# Exploring a minibinder against Staphylococcus aureus SAS1032

The target is SAS1032, a small UPF0223 family protein from Staphylococcus aureus.

Target sequence: MEYEYPIDLDWSNEEMISVINFFNHVEKYYESGVTAGDFMGAYKRFKEIVPAKAEEKQIFNTFEKSSGYNSYKAVQDVKTHSEEQRVTAKK

The starting binder is a 66-residue minibinder with two helices.

Starting sequence: SKEEERALRRQLNIAINLLRIALRAREEAEERGDEESAELSSKIIDKLAEVIAELREMLREVIKSQ

Structure prediction before any mutation:
Amino acid sequence: MEYEYPIDLDWSNEEMISVINFFNHVEKYYESGVTAGDFMGAYKRFKEIVPAKAEEKQIFNTFEKSSGYNSYKAVQDVKTHSEEQRVTAKK
Amino acid sequence: SKEEERALRRQLNIAINLLRIALRAREEAEERGDEESAELSSKIIDKLAEVIAELREMLREVIKSQ
Repeated sequence: MEYEYPIDLDWSNEEMISVINFFNHVEKYYESGVTAGDFMGAYKRFKEIVPAKAEEKQIFNTFEKSSGYNSYKAVQDVKTHSEEQRVTAKK
Repeated sequence: SKEEERALRRQLNIAINLLRIALRAREEAEERGDEESAELSSKIIDKLAEVIAELREMLREVIKSQ
């Protein structure tokens, strides 16, 4: 499956890999489940790179358009769980 | 040119999607204990990061020249 990302040319290579890694965790949340601690760690790094809510919303919308996965809902669901809990999207 | 920019953006998107696939493949290999596959995936990730850096620099130059 090919997804589309808004590409920010100001990101370092490490920052871009971190953003992609966060979306891999969103994908896992919907497909097979994630450990809440791992997911929230990836999201925390994503927020350090993309602190503005408007930009986050644009990136989340672009990813959802190509993937069908709602990153915002994933974050809200996972954040209500303890670090060691495994969380999977409800059907 | 706008044609060059569109081509570079498409190539960059393809490379980023390949990087995502390689990152996931490495994780899955690690989970099943397949050290050989994990090492191969790591080499692919490193090469893709290099290609992506080159494509991003080329894109910057094309945008700057418009």

The site combines the target's N-terminal loop, including Tyr5, Ile7 and Leu9, with a target helix bearing Met16, Ile17 and Ile20. Polar and charged residues, many of them acidic, border these hydrophobic side chains.

All structures and binding effects here are computed, not measured, and may be mistaken.

Each mutant is built on the current lead, initially the starting binder, and compared with it. Its substitutions carry forward only if it becomes the lead. Target residues are labelled as such, and all others belong to the binder.

## 1. What do N13Q, E50N and R60K do?

Result: Predicted binding is stronger, and this mutant becomes the current lead. Where Asn13 only grazes the target loop, the longer Gln13 rests against target Glu4 and hydrogen-bonds to the backbone of target Tyr5. Asn50 adds a hydrogen bond to target Asn13, and Lys60 trades a backbone hydrogen bond for a salt bridge with target Asp10. Any of these could contribute.

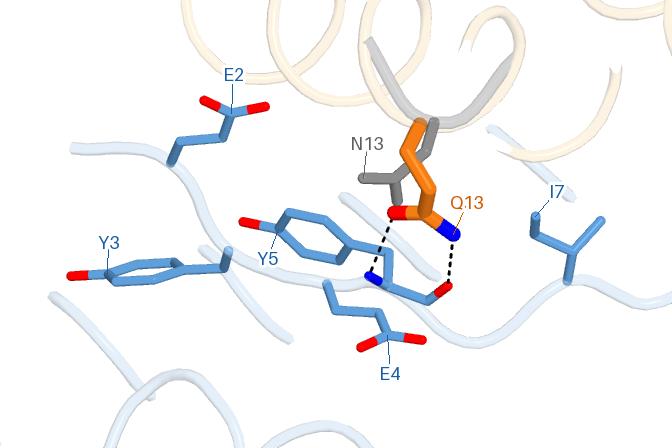
N13Q near target Glu4 and Tyr5, with the old side chain gray, the new one orange and target residues blue. Throughout, dashed lines are the polar contacts of just the one model drawn; a bond that most other predictions lack is treated as absent in the text.

## 2. How do N17R, R26H and A53S fare?

Result: The calculation disfavors them. Arg17 adds a salt bridge with target Glu2, Ser53 hydrogen-bonds to target Asn13, and His26 makes no lasting contact. However, Arg24 loses its salt bridge with target Glu31, and binder Glu27 nears the like-charged target Asp38, which may outweigh the gains.

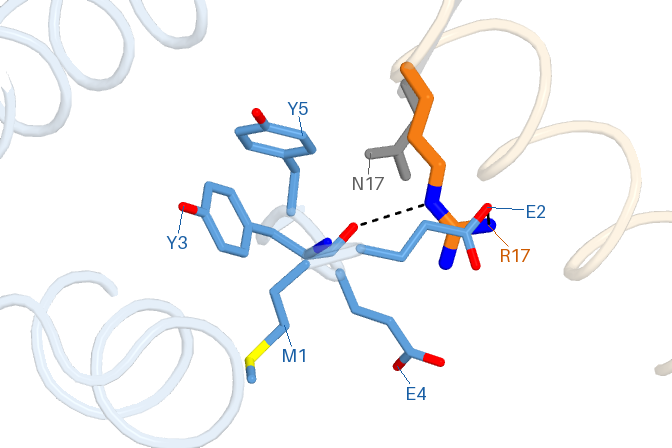
N17R beside target Glu2, Tyr3 and Tyr5.

## 3. What follows from L12F, E31D and R56M?

Result: The mutant comes out behind in the prediction. Met56 still touches target Leu9 but lacks arginine's contact with target Met16 and its hydrogen bond to the backbone of target Trp11. Phe12 stays on target Ile7, and Asp31 remains marginal. Ile16 loses contact with target Ile7 and Ile20, so looser central packing may be responsible.

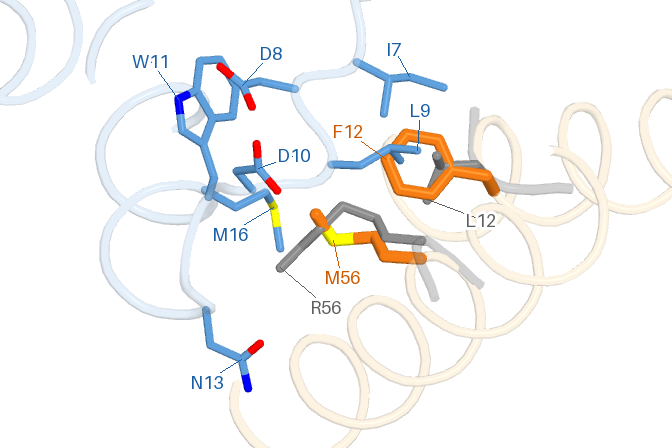
R56M and L12F with target Ile7, Leu9, Trp11 and Met16.

## 4. What happens with Q13D, R20K and I63Y?

Result: Predicted binding is about the same, so the lead stays. Asp13 gives up glutamine's hydrogen bond to the target backbone. Lys20 keeps the salt bridge with target Glu27 but leaves target Tyr5. Tyr63 reaches target Tyr5 and Leu9, perhaps compensating.

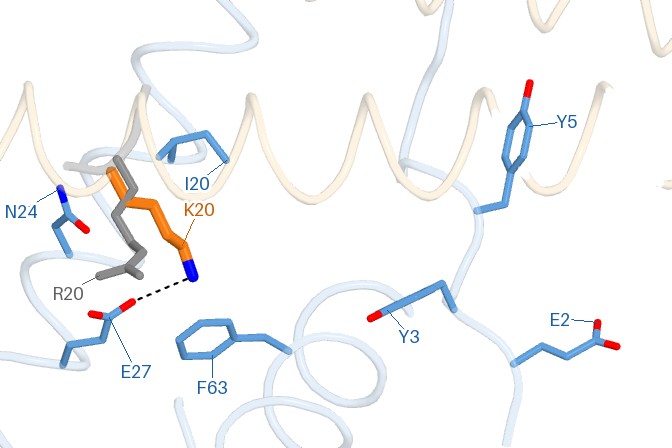
R20K among target Tyr5, Ile20, Asn24 and Glu27.

## 5. How does the binder respond to R20H and K60M?

Result: The pair is predicted to weaken binding greatly. His20 hydrogen-bonds to target Tyr5, Asn24 and Glu27 but lacks arginine's salt bridge, while Met60 cannot pair with target Asp10. Removing both positive charges near an acidic surface may be costly, though neither substitution is tested alone.

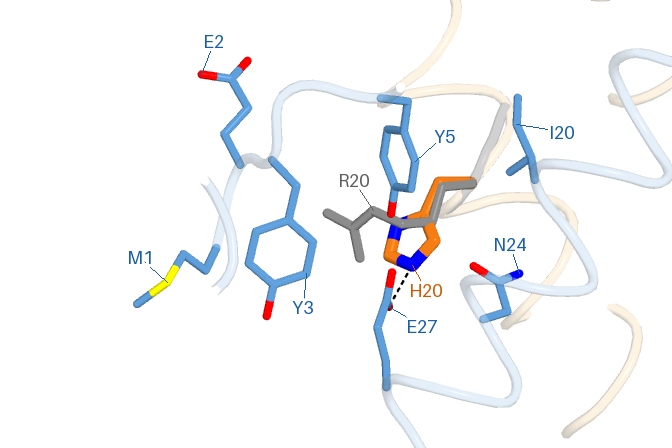
R20H with target Tyr5, Asn24 and Glu27.

## 6. What is the effect of I16L and N17R?

Result: The calculation strongly favors this mutant, which becomes the current lead. Leu16 keeps isoleucine's contacts with target Tyr5, Ile7 and Ile20 and also reaches target Met16. Arg17 retains the hydrogen bond to the backbone of target Tyr3 and now lies against target Tyr5. Leucine branches farther from the backbone and may fit this hydrophobic patch better, but the credit belongs to the pair.

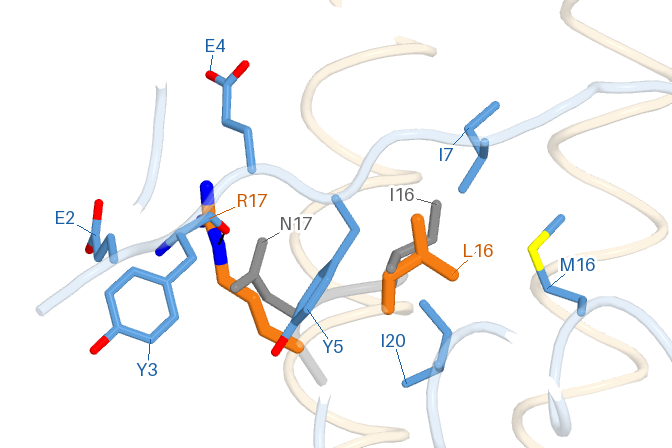
I16L and N17R with target Tyr3, Tyr5, Ile7, Met16 and Ile20.

## 7. What comes of L23F, A49Q and K60Y?

Result: The prediction is roughly level, and the lead is unchanged. Phe23 loses leucine's contacts with target Ile20 and Asn21, and Tyr60 loses lysine's with target Leu9 and Asp10. A backbone hydrogen bond between Gln49 and target Asn13, plus a new salt bridge from Arg20 to target Glu31, may offset this.

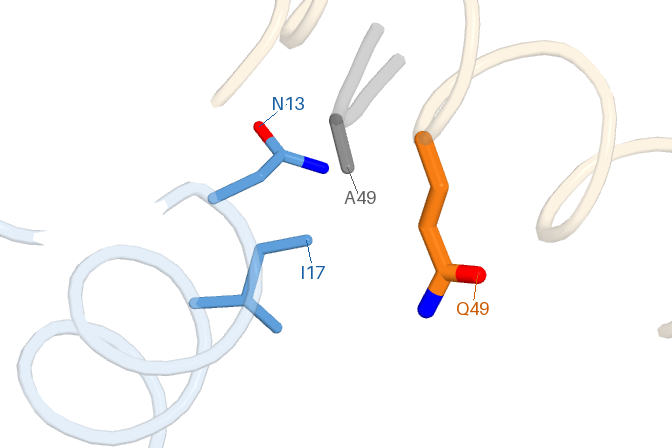
A49Q beside target Asn13 and Ile17.

## 8. How do Q13M, R24T and A53H compare with the lead?

Result: Predicted binding is much weaker. Met13 lies along the target loop but cannot make glutamine's hydrogen bond, and His53 hardly reaches the target. The short, neutral Thr24 still bonds to target Asn24 but forfeits the salt bridges with target Glu27 and Glu31, a plausible part of the cost.

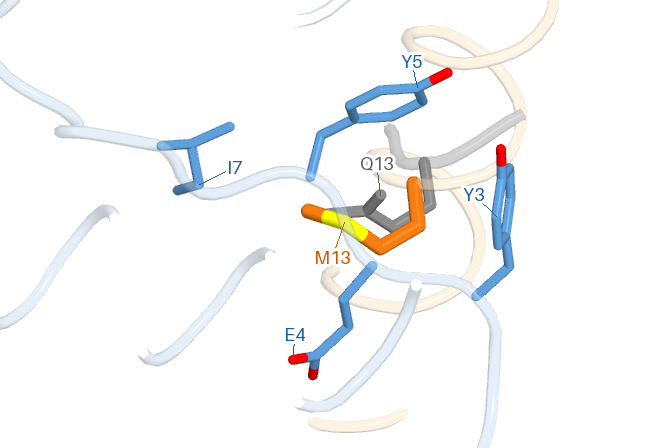
Q13M near target Glu4, Tyr5 and Ile7.

## 9. What do L16E, N50T and R56N change?

Result: They are expected to hurt binding. The binder adopts a different pose, in which Glu16 and Asn56 have no stable contacts and Thr50 only brushes target Asn13. Burying a charge in leucine's hydrophobic spot is unfavorable and could explain the move.

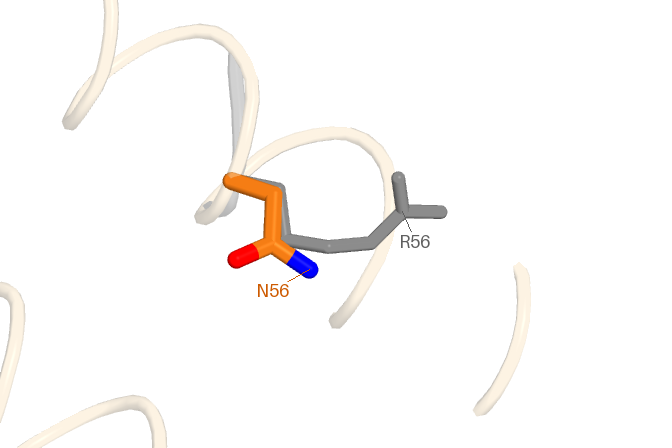
R56N, with the earlier binder overlaid on the mutant's pose.

## 10. What about E39R and V51T?

Result: This pair falls behind in the prediction. Neither position steadily touches the target before or after, and the small contact shifts elsewhere offer no clear explanation.

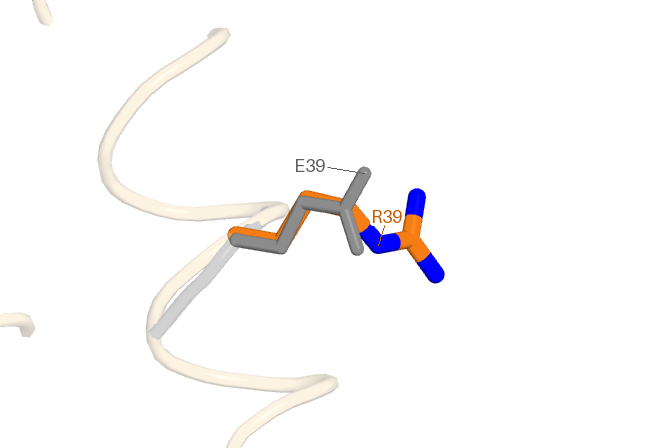
E39R, with no target residue near enough to draw.

## 11. Where do L16Y and K60M leave the design?

Result: The mutant is heavily disfavored by the calculation. It cannot be placed reliably on the target, so its contacts are unknown. Tyrosine may be too bulky for leucine's space, but K60M also appears in mutant 5 and may share responsibility.

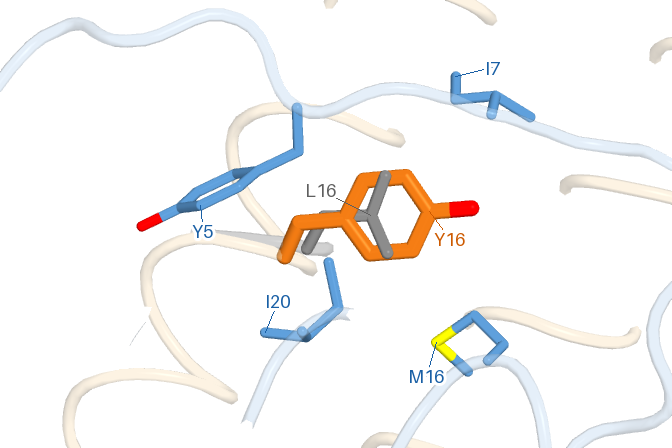
L16Y with target Tyr5, Ile7, Met16 and Ile20.

## 12. How do L16S, E27L and I45H affect binding?

Result: They are predicted to weaken it sharply. The pose changes, and none of the new residues holds a contact. Gone are Leu16's hydrophobic packing, binder Glu27's salt bridge with target Lys28, and Ile45's contact with target Ile17. Small, polar serine probably fills leucine's place poorly.

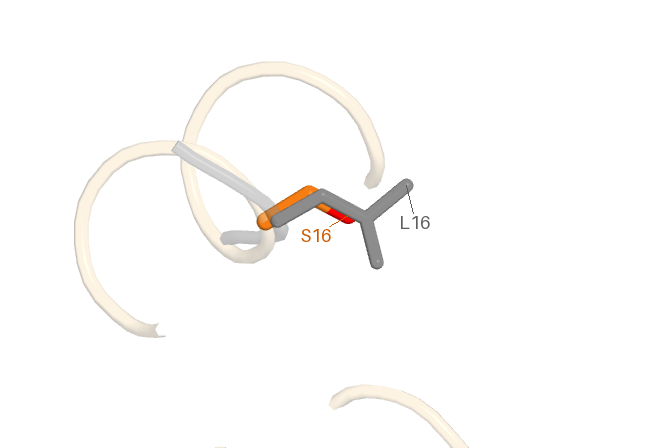
L16S, with the earlier binder superimposed on the mutant's pose.

## 13. What happens when R17N joins R56M?

Result: Predicted binding is weaker. Asn17 keeps its hydrogen bond to the backbone of target Tyr3 but no longer reaches target Tyr5. Met56 preserves packing against target Leu9 and Met16 without arginine's hydrogen bonds, and Lys60 loses its salt bridge. Which loss matters most is unclear.

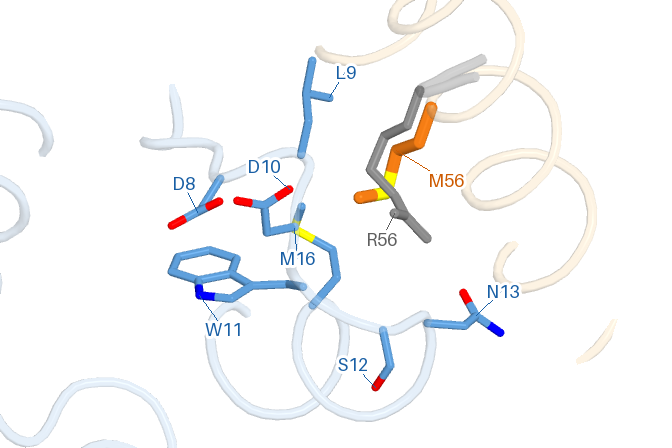
R56M near target Leu9, Trp11, Asn13 and Met16.

## 14. How do Q13K and L19V perform?

Result: They come out far behind in the prediction. Lys13 gains salt bridges with target Glu2 and Glu4, and Val19 still touches target Ile17 and Ile20. Yet positions 13 and 17 both lose their hydrogen bonds to the target backbone, and Leu16 leaves target Tyr5. Added charge pairing apparently does not make up for the altered fit.

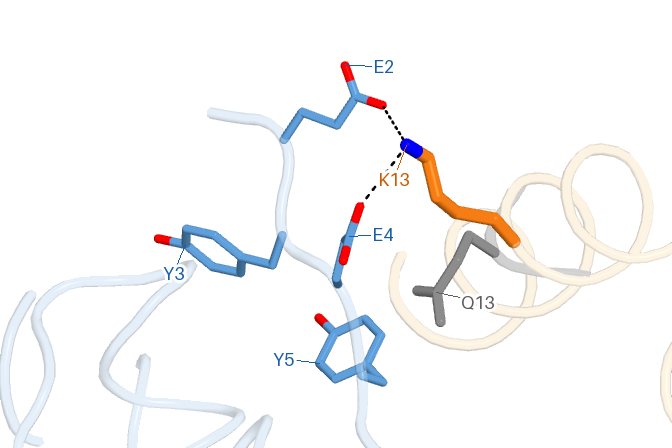
Q13K beside target Glu2, Glu4 and Tyr5.

## 15. What do R20S, A49Q and R56L bring?

Result: Predicted binding hardly changes, and the lead stays. Ser20 loses the salt bridge with target Glu27 but hydrogen-bonds to it, and Arg17 takes over the bridge, possibly cushioning the loss. Gln49 forms a backbone hydrogen bond with target Asn13, while Leu56 retains only the contact with target Met16.

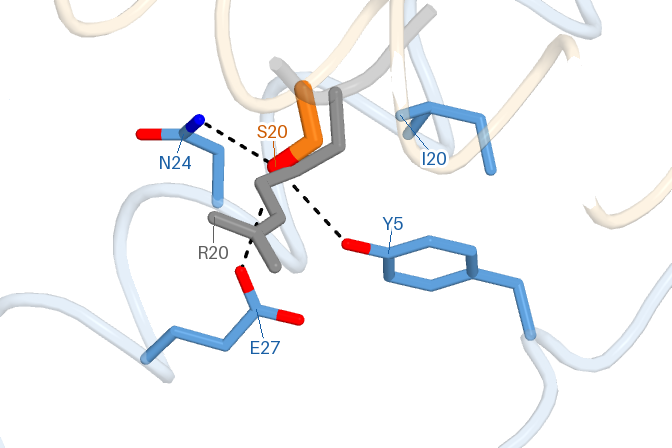
R20S among target Tyr5, Ile20, Asn24 and Glu27.

## 16. What is the outcome of R17M, L23M and R56F?

Result: These substitutions are expected to hurt binding considerably. Met17 and Phe56 still touch the target but lose the arginines' hydrogen bonds. Met23 leaves target Ile20, Leu19 leaves target Ile17 and Ile20, and Leu16 leaves target Met16, suggesting a poorer fit along the target helix.

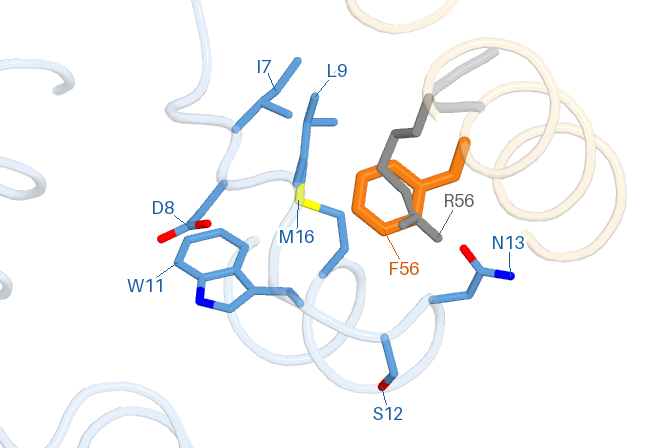
R56F with target Leu9, Trp11, Ser12 and Asn13.

## 17. How does the design fare with L12I, R32A and R56M?

Result: The set is predicted to strengthen binding, making this mutant the current lead. Ile12 stays on target Ile7, and position 32 remains out of contact. Met56 gives up arginine's hydrogen bonds and settles against target Ile7 and Leu9, while Leu19 gains target Met16. This packing may help, but R56M also occurs in disfavored mutants 3 and 13, so it cannot be credited alone.

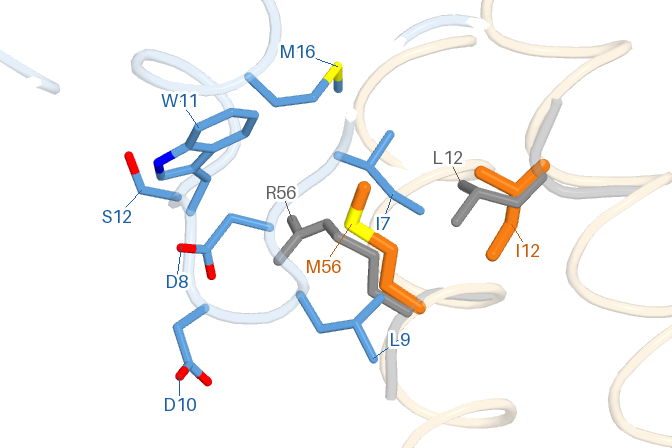
R56M and L12I with target Ile7, Leu9 and Met16.

## 18. What results from A15G, L23I and A25I?

Result: The calculation has no clear preference, so the lead is kept. Ile23 meets target Ile20 and Asn21 just as leucine does, and positions 15 and 25 have no lasting contacts. Leu16 picks up target Ile7 as Leu19 loses target Met16.

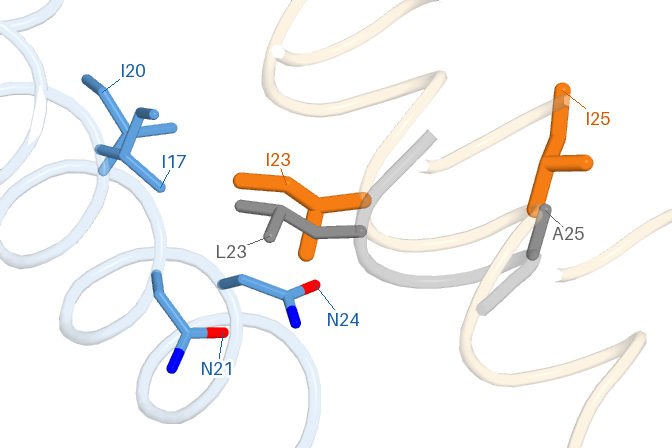
L23I and A25I with target Ile17, Ile20, Asn21 and Asn24.

## 19. What effect do E3A and I63L have?

Result: Predicted binding is essentially unchanged, and the lead stands. Position 3 stays off the target, and Leu63, like isoleucine, only skims target Leu9. Arg17 loses its hydrogen bond to the target backbone without an evident penalty.

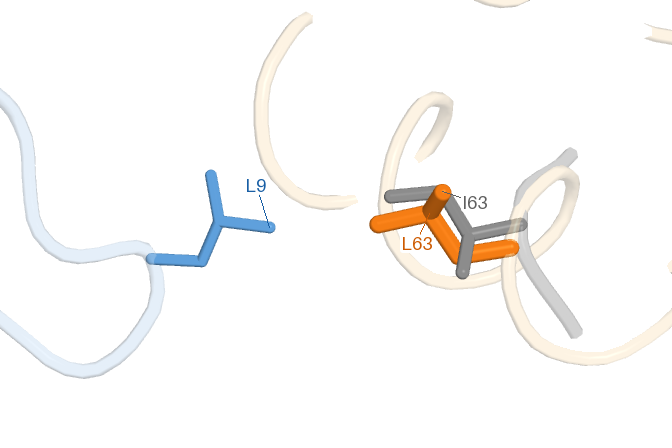
I63L near target Leu9.

## Which design leads overall?

Mutant 17 is the overall best, with a confidently modelled interface and much stronger predicted binding than the start. It carries L12I, N13Q, I16L, N17R, R32A, E50N, R56M and R60K.

Final sequence: SKEEERALRRQIQIALRLLRIALRAREEAEEAGDEESAELSSKIIDKLANVIAELMEMLKEVIKSQ

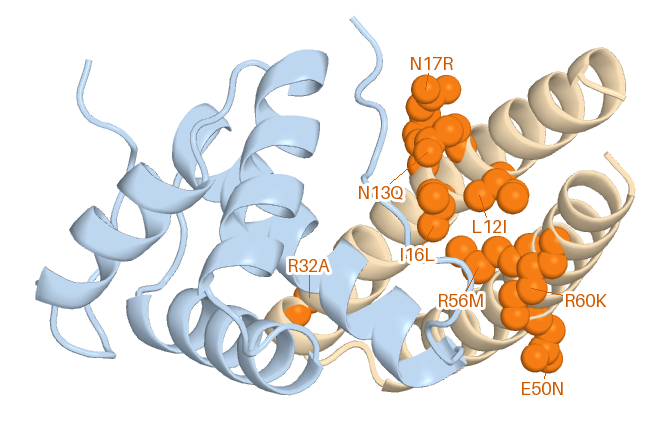
The final complex, with the target pale blue, the binder pale orange and side chains that differ from the start as orange spheres.

## What does this target want from a binder?

The predictions favor a center of medium-sized hydrophobic side chains. Leu16 sits against target Tyr5, Met16 and Ile20, with Leu19, Ile45, Ile52 and leucine or isoleucine at 23 extending the contact along the target helix. Ile12, Met56 and Leu59 cover target Ile7 and Leu9, although the choice between methionine and arginine at 56 appears to depend on context.

Around that center, they favor Gln13 and Arg17 bonding to the target loop's backbone, and Asn50 bonding to target Asn13. Arg20, Arg24 and Lys60 complement target Glu27, Glu31 and Asp10, while binder Glu27 pairs with target Lys28. Some of these polar contacts seem replaceable when others form.

The clearest thing to avoid is a charged, small polar or bulky aromatic residue at 16, as each accompanies a shifted or unreliable pose. The predictions also disfavor mutants with methionine or lysine at 13, methionine at 17 or 60, histidine at 20, threonine at 24, or asparagine or phenylalanine at 56. Because every mutant combines substitutions, these preferences for single positions remain inferences.